Sequence variants of a minibinder against an autotransporter

The target is an autotransporter domain-containing protein from Gammaproteobacteria.

Target sequence: MSLTTGVYGAAGHSSVDVKDDDGSRAGTVRDDAGSLGGYMNLAHPSSGLWADIVAQGTRHSMKASSGNNDFRARGRGWLGSLETGLPFSITDNLMLEPRLQYTWQGLSL

Starting binder, 85 residues: PHFYINLIRITLRITIRDDDGDIIVIRISLYIIKLSDDDGTEIYILPTIDIFPGEPDDSPIARTAEFQKLLIALVFKVRFRKQRQ

A model of the two together, with the target as the first chain:
Amino acid sequence: MSLTTGVYGAAGHSSVDVKDDDGSRAGTVRDDAGSLGGYMNLAHPSSGLWADIVAQGTRHSMKASSGNNDFRARGRGWLGSLETGLPFSITDNLMLEPRLQYTWQGLSL
Amino acid sequence: PHFYINLIRITLRITIRDDDGDIIVIRISLYIIKLSDDDGTEIYILPTIDIFPGEPDDSPIARTAEFQKLLIALVFKVRFRKQRQ
Repeated sequence: MSLTTGVYGAAGHSSVDVKDDDGSRAGTVRDDAGSLGGYMNLAHPSSGLWADIVAQGTRHSMKASSGNNDFRARGRGWLGSLETGLPFSITDNLMLEPRLQYTWQGLSL
Repeated sequence: PHFYINLIRITLRITIRDDDGDIIVIRISLYIIKLSDDDGTEIYILPTIDIFPGEPDDSPIARTAEFQKLLIALVFKVRFRKQRQ
């Protein structure tokens, strides 16, 4: 049984194009974000079965534009995630790995 | 206001190594997503299947980073829609 943990920080700028249900462009959001998080990995070496847990908090400073309207939003987000997978070596040249992930996020603006 | 996403992702990751040792990775993913807010708005995203070429960074951090952009996109989709009413 193998256990790995860690903590991390991240910062970045991103742009998100927002589309309506018909595929038309509803607007754009530019986001400056800083994040702190941690992870835990559990692995069973003989089978290859693994599980990952991630928890992360993020502070956002966003500018949104839609048509001629611009506005700013600031907020905080959090994310929790559980993922597991099991790799299968079918041949020396082919591996298949099913994975299942559940993610729960919140955002307060 | 507060917004919440619950997401289930089912993925099959396929790794192919040729005789020269080159590696091709393909991911096939099904997403099931629910967005909710404090006003009682609930949006269920129809299950979608995405096929992606390989990804070199296979860490828990990288695998979860994409969901921040998804959260923002869905939250502002609702917000822009309400703004136009």

All structures here, and the effects of every sequence change, are computed predictions rather than measurements.

Real talk, is L7F bad news for the starting design's predicted binding?

Result: No, good news: predicted binding rises sharply. In the binder's first strand, both leucine and phenylalanine pair with target T103 through the backbone and pack against it. Nearby, binder I5 gains packing on target Q105. The ring may fill this space better, though the contacts alone hardly explain so large a gain. This variant becomes the reference, the best design so far, on which further swaps are made.

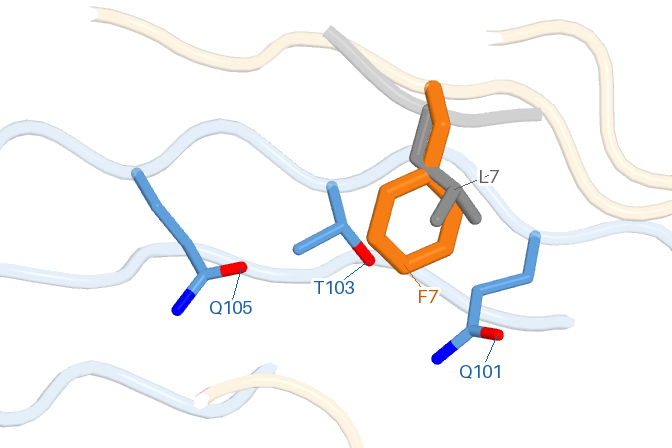
L7F beside target Q101, T103 and Q105, with the old side chain gray, the new one orange and target residues blue. The close-ups each come from a single predicted structure, whose polar contacts are dashed; some don't hold up in repeat predictions, and the text doesn't count them.

Would I5K+F7W change predicted binding relative to the reference?

Result: Yes, it is modelled as much weaker. Both strand positions keep their backbone pairing and add hydrogen bonds to target Q105, and the tryptophan also reaches target Q101. The lysine's charge or the larger ring may cost more than those contacts return, but this step cannot separate the two.

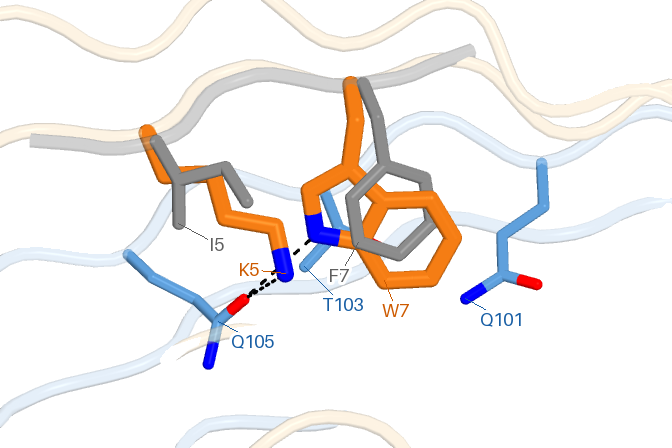
I5K+F7W with target Q101, T103 and Q105.

What's the predicted binding outcome of P1M?

Result: No meaningful shift, so P1 stays. Either residue at the tip of the binder's strand forms a backbone hydrogen bond with target L109, an interaction that needs no particular side chain.

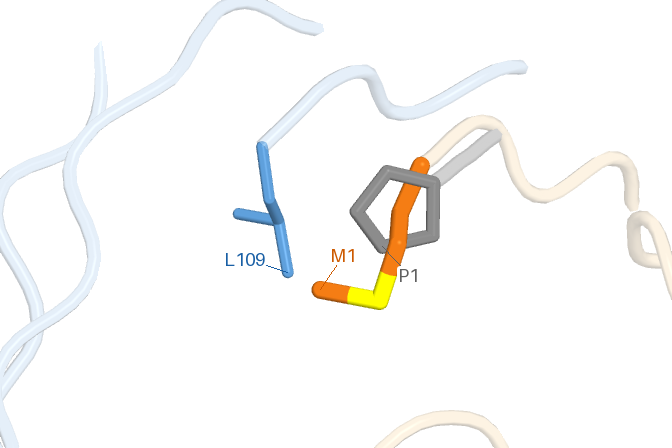
P1M next to target L109.

Hypothetically, would F7R+D58Y make this binder worse or better?

Result: Far worse, by prediction. Arginine keeps the backbone bond to target T103 but loses the packing there, while tyrosine in the binder's loop gives up the salt bridge to target R99 and finds no steady partner. Binder D57 takes over that bridge, yet the design still suffers. Either swap could be responsible.

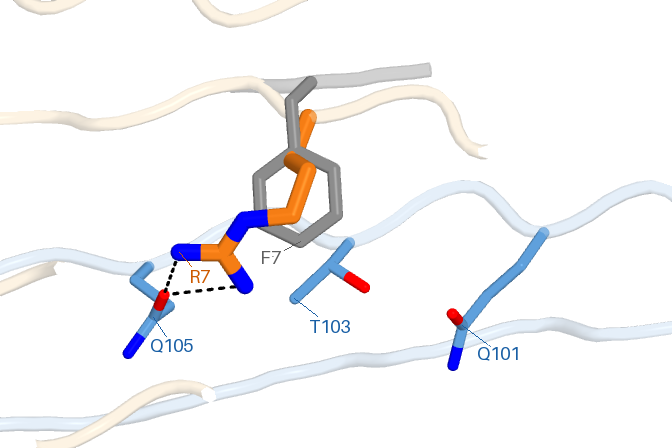
F7R among target Q101, T103 and Q105.

Would you kindly tell me whether V75K+R84K is predicted to improve on the reference?

Result: No, it is a large step backward. In the binder's helix, K84 preserves the salt bridge to target D20, and K75 lies against target L107 as valine did. Placing a charge beside that leucine is a plausible cost, although neither swap is tested alone.

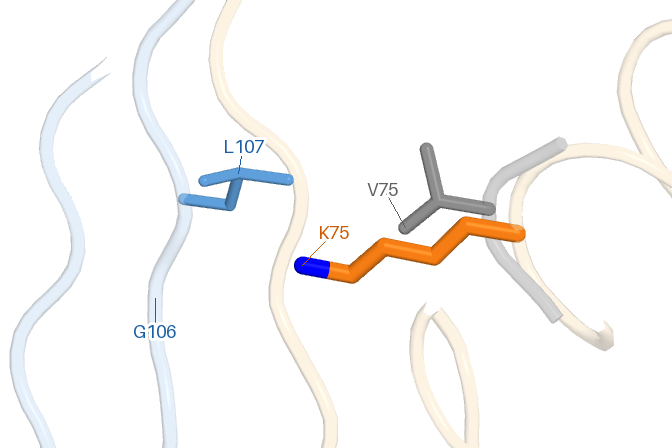
V75K beside target G106 and L107.

Real talk, is I5M bad news for binding?

Result: Yes, predicted binding suffers. Methionine retains isoleucine's backbone bond and packing with target Q105, so the local contacts do not explain the drop. Farther along the strand, binder R13 stops packing against target R99.

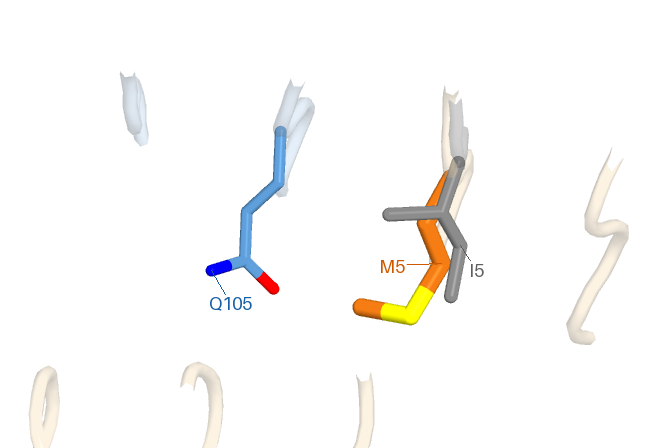
I5M next to target Q105.

Would K77L+R81H leave the binder holding the target any differently?

Result: Yes, much more weakly in the prediction. Both original helix residues form salt bridges with D21 in a target loop. Leucine settles against target V18 instead, and histidine makes no lasting contact. This suggests that the acidic loop favors positively charged partners.

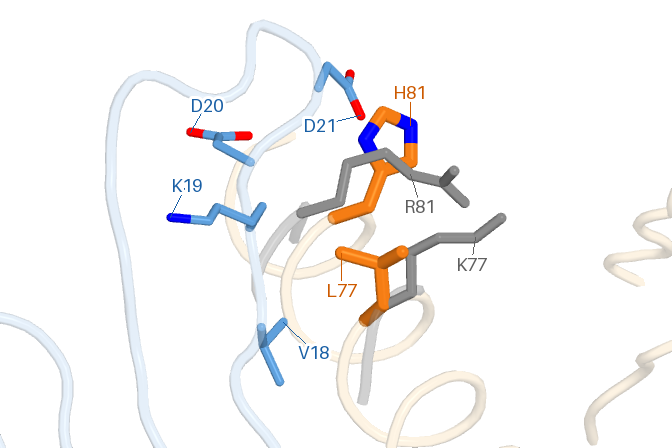
K77L+R81H with target V18, K19, D20 and D21.

What does F3Y+I5M do to computed binding?

Result: Nothing appreciable, and the reference stands. The binder's strand still pairs with target L107 and Q105, though M5 loses the packing on Q105. Since I5M alone is unfavorable, tyrosine may be compensating, but the contacts do not show how.

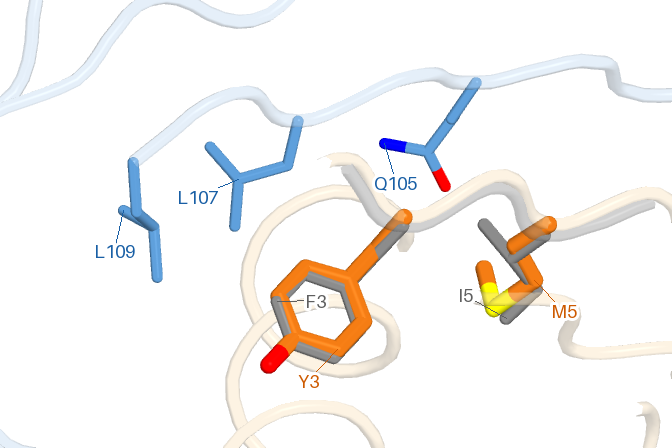
F3Y+I5M alongside target Q105, L107 and L109.

Hypothetically, would F67N+L71F worsen binding or improve it?

Result: It improves predicted binding, and both helix swaps join the reference. Binder F67 rested against target L79, Q101 and T103; asparagine keeps the T103 contact and hydrogen-bonds with target Q101 and Q105. The new ring at binder position 71 covers target G106 as well as Q105 and L107. A polar residue may suit the glutamines, and a ring the space over glycine, but neither swap can claim the gain alone. It comes despite binder R9 losing its salt bridge to target E83.

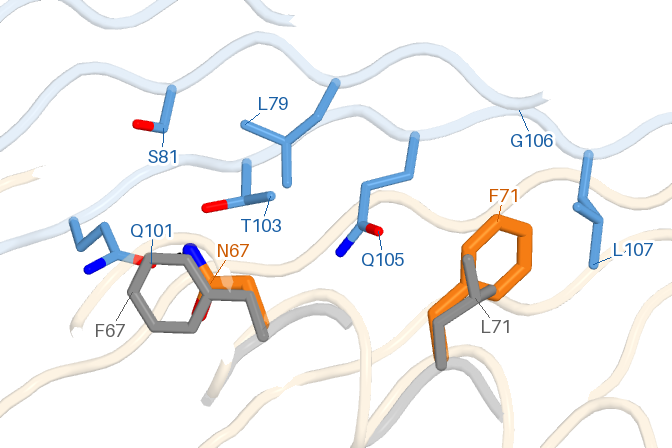
F67N+L71F with target L79, Q101, T103, Q105, G106 and L107.

Could you please say whether F3V+T11K is expected to beat this new reference?

Result: No, it is a step backward. Strand pairing survives, but valine loses the phenylalanine's contact with target L109. Lysine adds a salt bridge to target E83 while also pressing close to the positive target R99. Lost packing, charge repulsion or both may outweigh the new bridge.

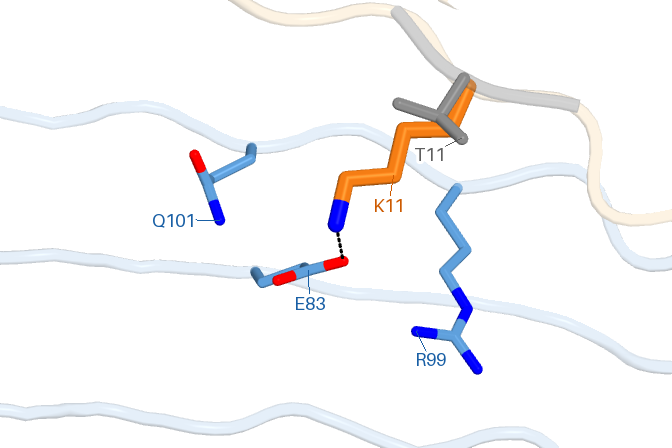
T11K near target E83, R99 and Q101.

Real talk, does Y4F+L12E spell trouble for binding?

Result: No, the prediction is neutral, and neither swap is kept. Phenylalanine sits against target W78 and G106 just as tyrosine does, suggesting that the hydroxyl is dispensable. Glutamate, despite its charge, maintains leucine's contact with target P98.

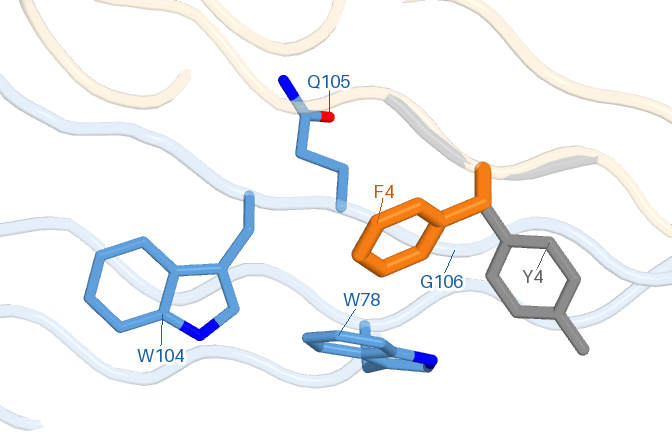
Y4F with target W78, W104, Q105 and G106.

Would the H2N+I10V variant bind any differently from the reference?

Result: No, essentially no differently, as modelled. Asparagine replaces histidine's hydrogen bond to target S108 with its own. Binder position 10 only grazes target R99 and L100 with either side chain, so shortening it probably sacrifices little.

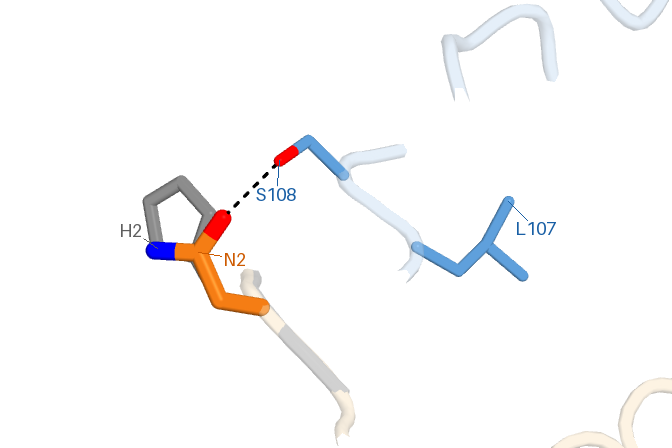
H2N beside target L107 and S108.

What's the expected binding outcome of I5N+D58E?

Result: No real shift. Asparagine loses isoleucine's packing on target Q105 but holds the backbone bond, and glutamate preserves the binder loop's salt bridge to target R99. A hydrophobic side chain at binder position 5 thus appears optional in this setting.

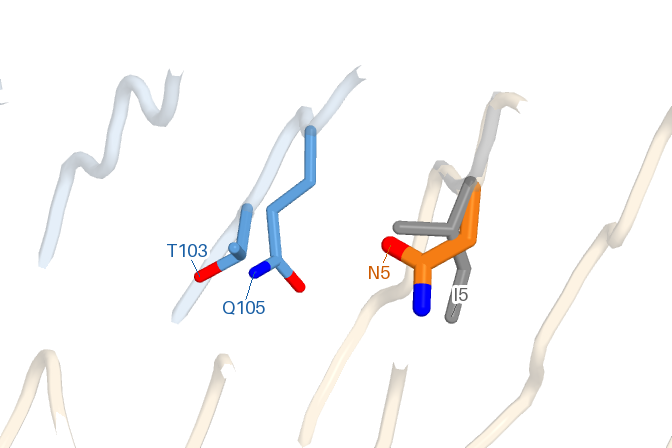
I5N near target T103 and Q105.

Suppose the binder carried Y4H+R17K: would it bind better or worse?

Result: Neither, according to the prediction. Histidine leaves target W78 and G106 for target W104, perhaps trading one aromatic contact for a comparable one. At the strand's other end, lysine keeps the backbone pairing with target N93.

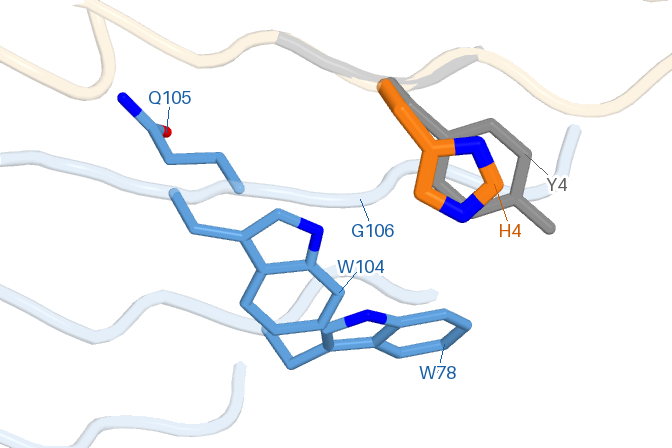
Y4H among target W78, W104, Q105 and G106.

Would you kindly let me know whether I14A+N67E is a predicted improvement?

Result: No, it is a setback. Alanine in the binder's strand scarcely reaches target L96, which isoleucine packs against. Glutamate in the helix keeps asparagine's contacts and adds a hydrogen bond to target T103. The cost could lie in the lost hydrophobic contact or in bringing a charge into the interface.

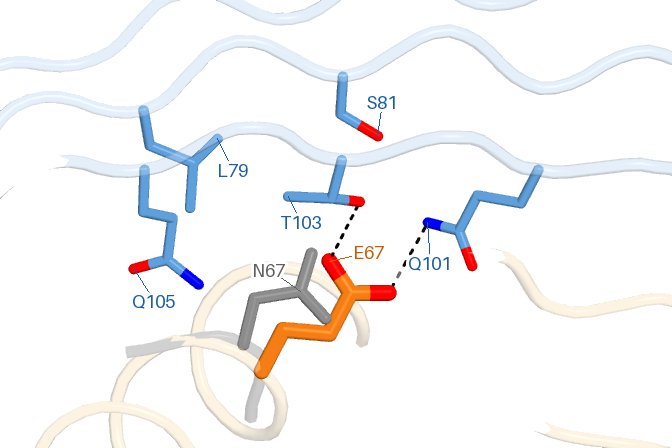
N67E with target L79, S81, Q101, T103 and Q105.

Real talk, is F7T+D19N bad news?

Result: No, predicted binding holds about level, and the reference is unchanged. Threonine keeps the backbone bond to target T103 without the ring's packing, and binder loop position 19 only brushes target N93 either way. Given the large effect of L7F, this is surprising. The value of F7 may depend on its surroundings, which now include binder N67 and F71.

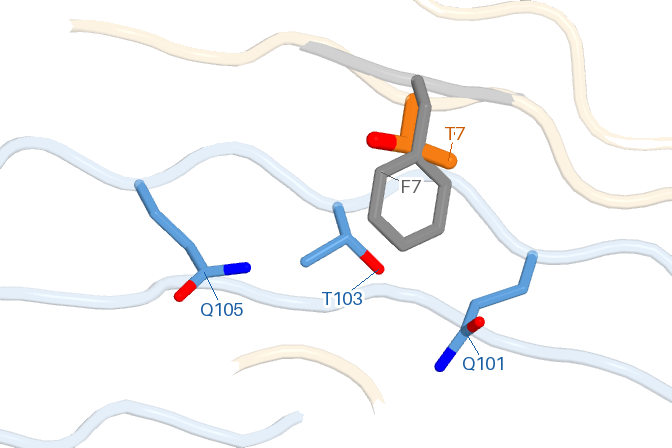
F7T beside target Q101, T103 and Q105.

Would Q68T+F76I alter how the binder holds the target?

Result: Yes, the modelled hold is far weaker. Binder F76 spans target V29, M62, A64, F71 and L109, whereas isoleucine reaches only target V18 and V29. Threonine at position 68 hydrogen-bonds to target Q105 in place of T58, and binder K77 loses its salt bridge to target D21. Uncovering the hydrophobic patch is a likely cost, though the two helix swaps are not tested separately.

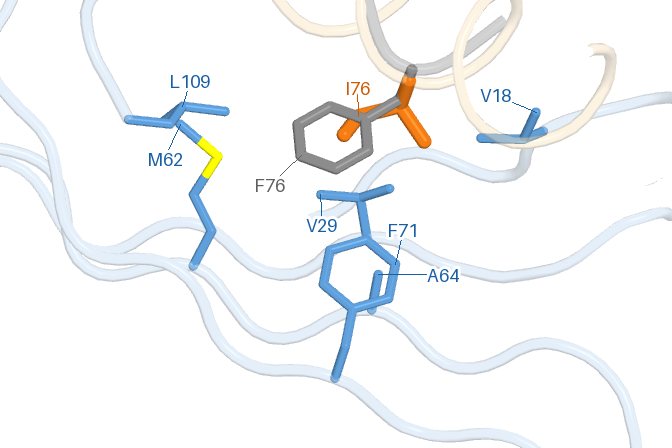
F76I with target V18, V29, M62, A64, F71 and L109.

What's the computed binding outcome of T64V+R79I?

Result: An improvement, and both helix swaps are carried forward. Valine keeps threonine's contact with target L79 and exchanges target Q56 for V54, giving a nonpolar side chain nonpolar neighbors. Isoleucine largely withdraws from target F71, where arginine had packed, and binder R63 gains packing on target W50 and E83. The hydrophobic match at position 64 is an appealing explanation, but the credit belongs to the pair.

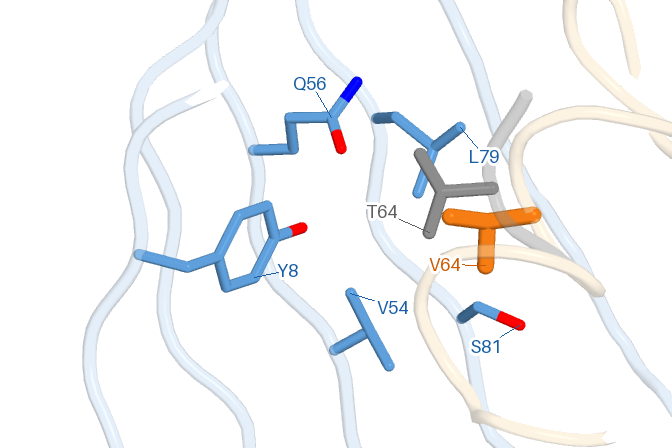
T64V among target Y8, V54, Q56, L79 and S81.

May I ask whether Y4L+F71Y is predicted to improve on the updated reference?

Result: No, it falls far behind. Leucine still touches target W78, and tyrosine still touches target Q105 and L107, but both lose contact with target G106. Binder position 4 gave up that contact without apparent harm in Y4H+R17K, which casts some suspicion on the added hydroxyl at binder position 71, without clearing the leucine.

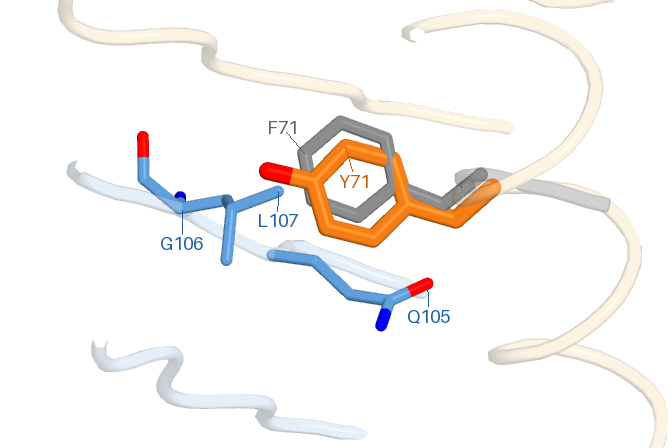
F71Y next to target Q105, G106 and L107.

The best design overall carries L7F+T64V+F67N+L71F+R79I. It ranks far above the start in predicted binding, and its interface is modelled with confidence.

Final sequence: PHFYINFIRITLRITIRDDDGDIIVIRISLYIIKLSDDDGTEIYILPTIDIFPGEPDDSPIARVAENQKLFIALVFKVIFRKQRQ

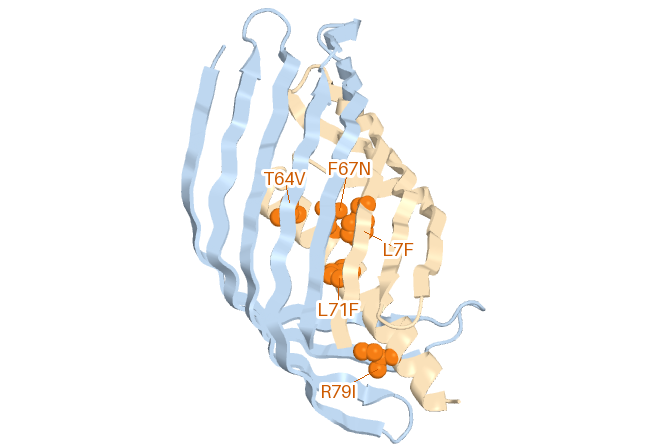
The whole final complex, with the target pale blue, the binder pale orange and side chains that differ from the start as orange spheres.

What, then, does this target want from a binder? The predictions favor a strand, binder positions 1 to 17, whose backbone pairs along target L109 to N93. Many of its side chains can vary. Phenylalanine is strongly preferred to leucine at position 7 in the starting design, although threonine is tolerated later. F3 and I14 are worth keeping, since variants that shrink them fare worse.

Along the binder's helix, the favored combination is a small nonpolar V64 against target V54 and L79, a neutral polar N67 by target Q101, phenylalanine at 71 over target G106, and V75 against target L107, with I79 accompanying V64. Binder F76 and the untested F80 cover the hydrophobic patch around target A64 and F71. Opposite charges complete the fit: an acidic residue at binder loop position 58 faces target R99, while basic residues at 77 and 84 face target D21 and D20.

The predictions argue against I5M on its own and, less certainly because the swaps come in pairs, against positive charges at binder positions 5, 7, 11 and 75, tryptophan at 7, glutamate at 67, tyrosine at 71, a smaller residue at 76, and removing the basic residues that face the target's acidic loop. Extra hydrogen bonds or salt bridges alone are no assurance of better predicted binding.